# Nanobody recognition of a Bacillota ferredoxin domain

The target was a (2Fe-2S) ferredoxin domain-containing protein from Bacillota.

Target sequence: MKDIFVCVGSACHLKGSYDVIEAIKCWVEEHNLKLDVTVKASFCLGHCTSAVSVKIDDEIYSVLAKDVPELLNKKIYGSRV

Starting nanobody, numbered sequentially along the chain: EVQLAESGGGLVEPGGSLRLSCAASGRGVSFLTMGWGRQAPGKQRELVATIDIYGGIAYVDSVKGRFTISRDNAKNTVYLQMNSLKPEDTAVYYCNAIWEDYYGDLGHSWGQGTQVTVSS

Here is the predicted structure of the unmutated complex.
């Protein structure tokens, strides 16, 4: 089980946290990973950016919904060895 | 099921004020961050004000100083006080929420919207 943390604090949400959450959930469903991956809330990831902060395996990324498939292909499939 | 019920929209003259309310409810969920979006004719829906469960607030620049978001966590209700309204504020205003369910899984919802029209 792997957790993906999405910042849902007011500043990140204004930038579209809801879209990022939906994109992650769609990606997980498309790849049949619902039993392996969970999306969790975080409020402060210490990452002030122009996009939404997402944490995977203690690494923090700044993404918009359109960037989610590329990120997850690299970080989730790359770690499924 | 999560429900968001907006109210308070209407027709107002430029320079006027309106107060929007949104009551959120849902079996087995906690509302983490709430906000207001708007969709003007021919435009994409955009969030303009957000408030999280810890009291963090953010606004887009076009409404800063004119709009005030507030939240009553006990009632799961969010308010938008809109002052100094301009014709360009004319839009359907939607309540928005990020929530987590009983298992900690995240979801999001939009309300059905309330029309705000600013015109002479």
């Amino acid at each position: 089980m792997k957790d993906i943390f999405v910042c849902v604090g007011s500043a990140c949400h204004l930038k579209g946290s809801y879209d990022v959450i939906e994109a992650i959930k769609c990606w997980v469903e498309e790849h049949n990973l619902k039993l392996d991956v969970t999306v969790k809330a975080s409020f402060c990831l210490g990452h002030c950016t122009s996009a939404v902060s997402v944490k995977i395996d203690d690494e923090i990324y700044s993404v918009l919904a359109k960037d989610v498939p590329e990120l997850l292909n690299k970080k989730i499939y790359g770690s499924r060895v | 099921e999560v429900q968001l019920a907006e109210s308070g929209g209407g027709l107002v003259e430029p320079g006027g004020s309106l107060r929007l309310s949104c009551a959120a409810s849902g079996r087995g969920v906690s509302f983490l961050t709430m906000g207001w979006g708007r969709q003007a004719p021919g435009k994409q829906r955009e969030l303009v004000a957000t408030i999280d469960i810890y009291g963090g607030i953010a606004y887009v620049d076009s409404v800063k100083g004119r709009f005030t978001i507030s939240r009553d966590n006990a009632k799961n209700t969010v308010y938008l006080q809109m002052n100094s309204l301009k014709p360009e504020d004319t839009a359907v205003y939607y309540c928005n929420a990020i929530w987590e369910d009983y298992y900690g899984d995240l979801g999001h919802s939009w309300g059905q919207g309330t029309q705000v029209t600013v015109s002479s």

All structures and outcomes described here were computed, and none was measured in an experiment.

## CDR1 and CDR3 at target H13 and K25

In the first trial, T33S in CDR1 raised predicted affinity and became the current lead. Threonine had packed against target H13 while hydrogen bonding to the backbone of target V8. Serine kept the packing but bonded to H13 itself. Losing the methyl group probably let the hydroxyl turn toward the histidine ring.

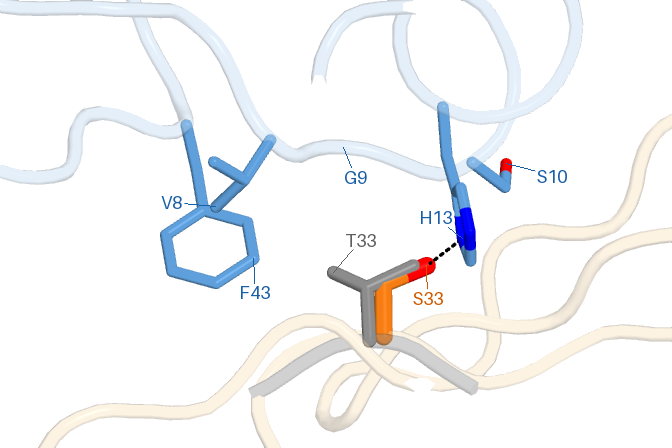
T33S near target V8 and H13, with the old side chain gray, the new one orange and target residues blue. These views use one predicted model apiece and draw its polar contacts as dashes; the text goes by what most predictions agree on, which may be fewer bonds.

V29I+L106I left predicted affinity about the same, and the pair was not kept. Neither residue at binder position 29 made steady contact. In CDR3, isoleucine 106 retained the backbone hydrogen bond to target K25 and the packing on A41, but lost leucine's contacts with I21, V39 and K40 at no evident net cost.

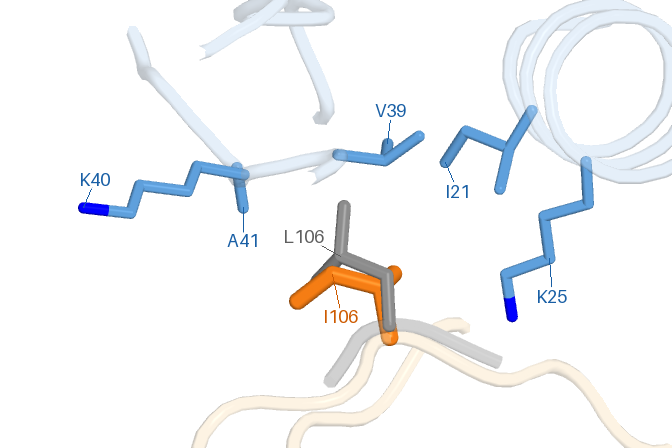
L106I beside target I21, K25, V39, K40 and A41.

The predicted effect of G107Y in CDR3 was neutral, so glycine stayed. Like glycine, the tyrosine only grazed target K25, and binder L106 lost its contact with target K40.

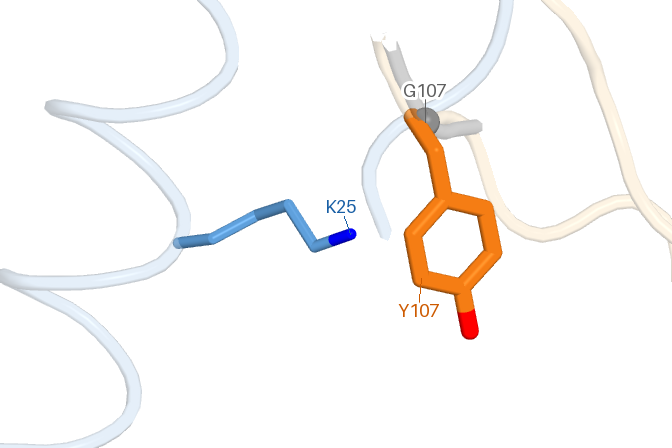
G107Y near target K25.

With S33R, predicted affinity fell sharply. Arginine bonded to the target V8 backbone in place of H13, while binder T50 lost its hold on target S10 and binder D52 slipped off target G9. New CDR3 hydrogen bonds to target V39 and E22 did not compensate. The long side chain probably crowded the site.

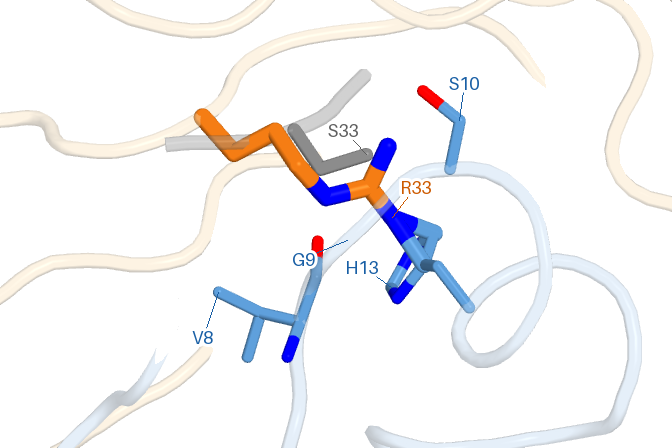
S33R among target V8, G9, S10 and H13.

G104Q made no appreciable difference to the modelled interaction and was set aside. This CDR3 glycine had lain at the margin of target V39, and glutamine merely brushed V39 and K40.

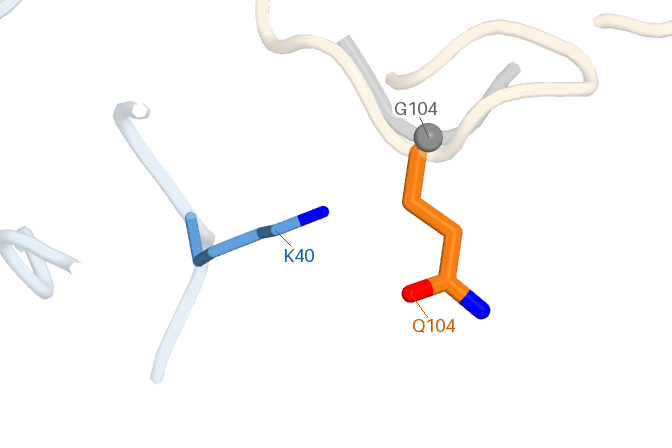
G104Q near target K40.

G107N also left predicted affinity level, and the current lead stood. The amide formed a hydrogen bond to target K25 that glycine had lacked. Binder I98 gained packing on target I21, while binder L106 lost target K40. A neutral bond to a lysine may offer little more than water already does.

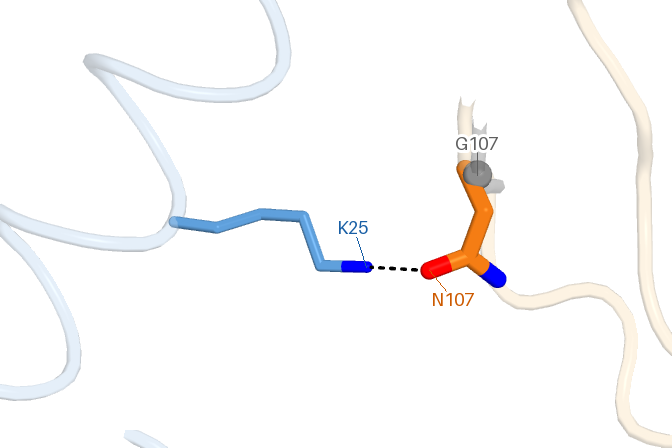
G107N beside target K25.

## The target loops at S10 and F43

The modelled interaction got weaker with D52H in CDR2. Aspartate had packed on target G9, S10 and F43 and hydrogen bonded to the S10 backbone. Histidine kept only F43, a contact that neighbouring binder I53 lost, and gains in CDR3 did not make up the difference. A compact carboxylate, well suited to accepting bonds from backbone amides, probably fitted this loop better than a ring.

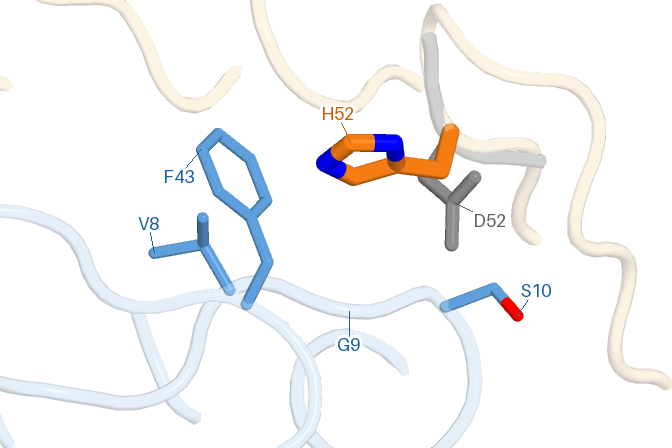
D52H beside target V8, G9, S10 and F43.

L32Y+I51A had a positive predicted effect and gave the new current lead. In CDR1, tyrosine kept leucine's packing on target V8 and F43 and also reached A41. In CDR2, position 51 hardly touched target S10 before or after. Broader coverage of a nonpolar patch is a plausible explanation, but neither mutation was tried alone.

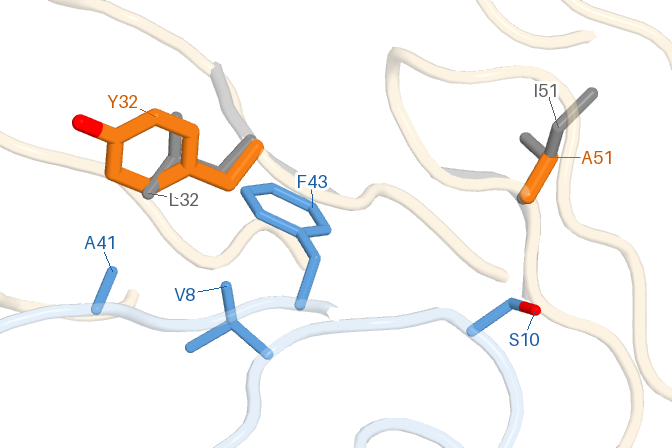
L32Y+I51A with target V8, S10, A41 and F43.

Predicted affinity held steady with Y54R+I57T in CDR2, and the pair was dropped. Arginine packed on target F43 as tyrosine had. Binder position 57 bonded to target S10 through its backbone, which threonine supplied equally well.

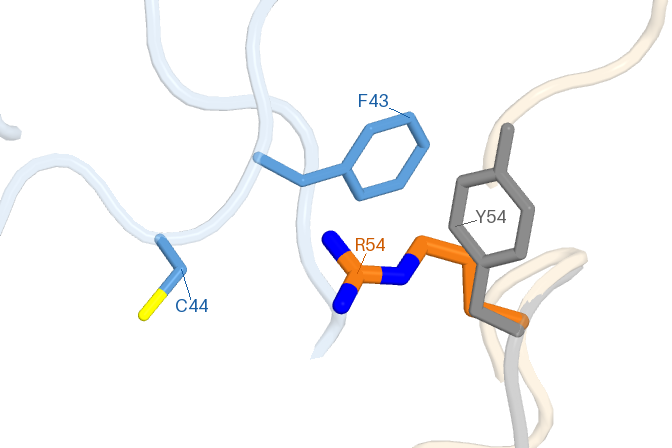
Y54R near target F43 and C44.

## Side chains facing target H13, K25 and S10

The reversion S33T lowered predicted affinity. The hydroxyl switched from target H13 back to the V8 backbone, and binder Y32 and I98 lost packing on target V8 and Y18, respectively. Serine was thus preferred over threonine in both backgrounds.

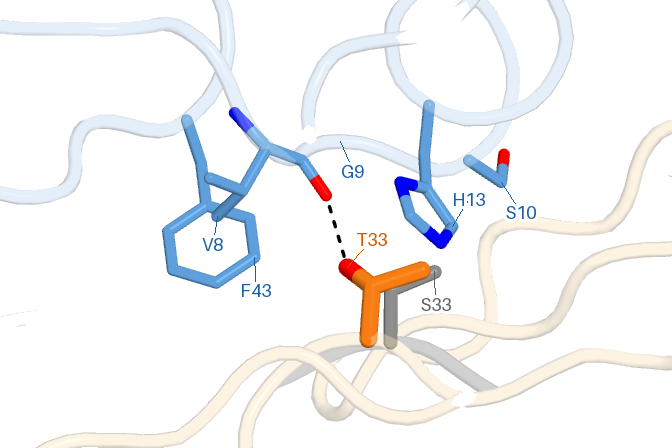
S33T among target V8, G9, S10, H13 and F43.

For G107Q, the predicted effect was negative. Glutamine added a hydrogen bond to target K25, as asparagine had on the earlier lead, and no other contact changed. The contacts did not explain the decline.

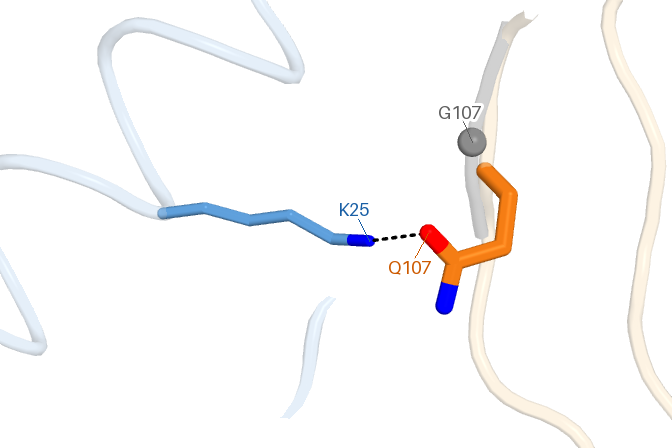
G107Q beside target K25.

G35I+T50A weakened the modelled interaction. In CDR1, isoleucine packed on target H13, which glycine had scarcely reached, but binder framework residue L47 lost that contact. In CDR2, alanine still packed on target S10 and L14 but gave up threonine's H13 contact and its hydrogen bond to the S10 backbone. Either the missing hydroxyl or crowding at the histidine could have been responsible.

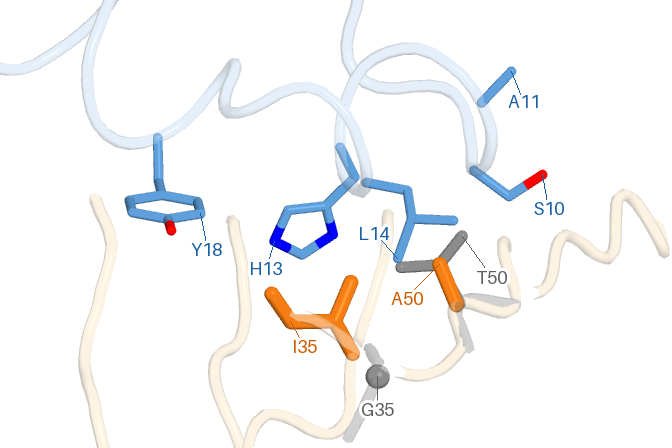
G35I+T50A around target S10, A11, H13, L14 and Y18.

G56Y in CDR2 left predicted affinity essentially unchanged and was not adopted. The backbone hydrogen bond to target S10 survived, and the ring added no contact. Binder I57 lost its own bond to S10, while binder L106 gained packing on target V8.

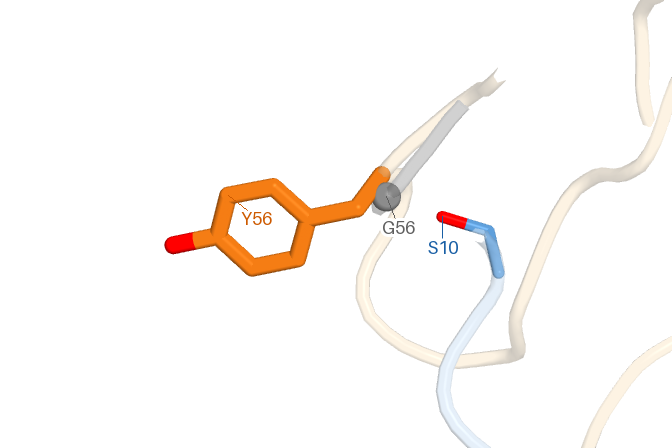
G56Y beside target S10.

Predicted affinity was much lower with S33L. Leucine packed on target G9 and H13 but could not replace serine's hydrogen bond. Binder D52 lost a bond to target S10, and binder Y32 lost packing on target V8. Together with threonine and arginine, this suggested a tight site that suited a small side chain bonding to H13.

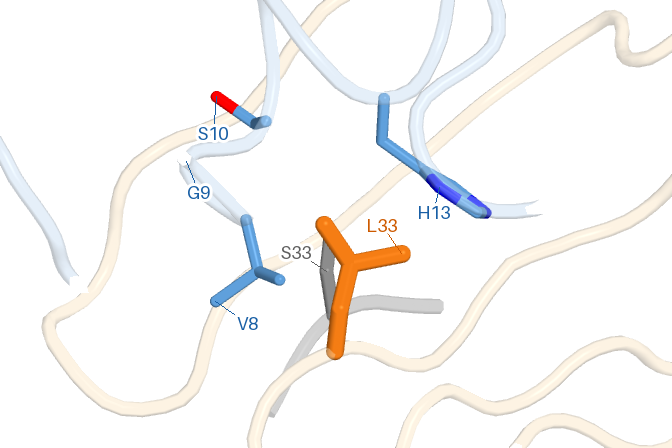
S33L among target V8, G9, S10 and H13.

## The rim at target F43 and K25

Y54L had a neutral predicted effect, so tyrosine remained. Leucine packed on target F43, as tyrosine and arginine had, suggesting that this contact needed hydrocarbon surface but no aromatic ring.

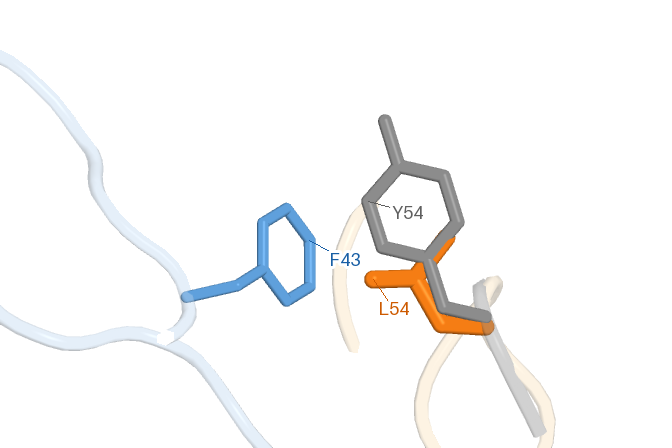
Y54L beside target F43.

G107D strengthened the modelled interaction and became the current lead. Where glycine had only grazed target K25, aspartate formed a salt bridge. Binder D105 also paired with K25, and binder H108 gained a hydrogen bond to target E22. Since tyrosine, asparagine and glutamine had brought no benefit here, the negative charge was probably what mattered.

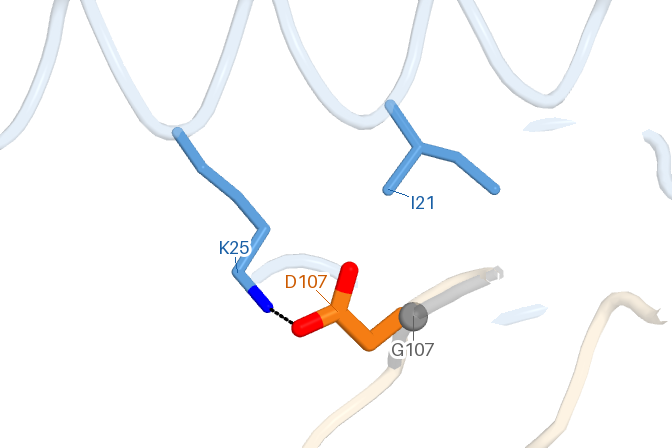
G107D near target I21 and K25.

With Y32V+M34H in CDR1, predicted affinity fell, and the current lead was retained. Valine kept target V8 but no longer reached A41 or F43, while binder position 34 remained marginal to target H13. Binder D52 and G56 also lost contacts with target S10, despite gains in CDR3. The smaller residue at 32 was a plausible cause, although a contribution from M34H could not be excluded.

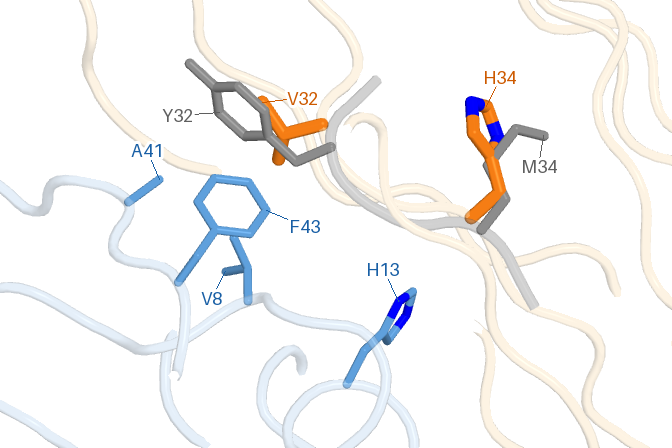
Y32V+M34H with target V8, H13, A41 and F43.

## The assembled interface

The best design carried L32Y+T33S+I51A+G107D. Its predicted affinity was far higher than that of the starting nanobody, and its interface was modelled with confidence.

Final sequence: EVQLAESGGGLVEPGGSLRLSCAASGRGVSFYSMGWGRQAPGKQRELVATADIYGGIAYVDSVKGRFTISRDNAKNTVYLQMNSLKPEDTAVYYCNAIWEDYYGDLDHSWGQGTQVTVSS

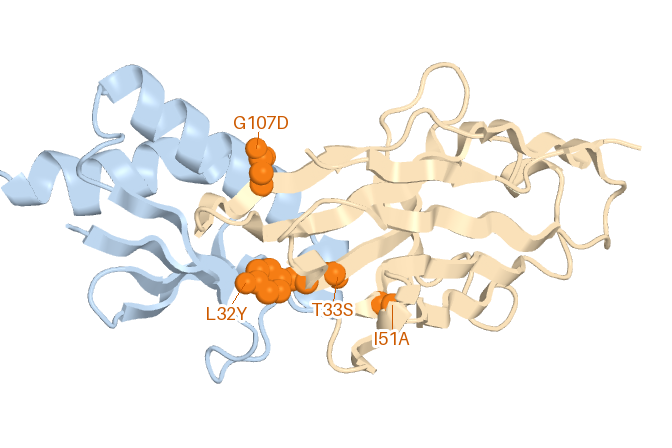
The whole final complex, with the target pale blue, the binder pale orange and side chains that differ from the start as orange spheres.

At target H13, the predictions favored a small hydrogen-bonding residue, serine, at binder position 33, alongside the bond from binder N96. At the target G9–S10 loop, they favored keeping the compact polar side chains of binder D52 and T50, although T50 was changed only as part of a pair. Binder positions 56 and 57 met this loop through their backbones and accepted other side chains.

Over target V8, A41 and F43, the favored designs had a broad aromatic residue at binder position 32, introduced together with A51. Binder position 54 was more permissive. At target K25, the predictions favored aspartate at binder position 107, where neutral hydrogen bonding was not enough. Binder L47, V60, I98 and W110 supplied nonpolar packing along the target helix bearing H13, L14 and Y18, but were never varied.

The changes to avoid, by these predictions, were a side chain larger than serine at binder position 33, histidine at 52, glutamine at 107, and the pairs G35I+T50A and Y32V+M34H.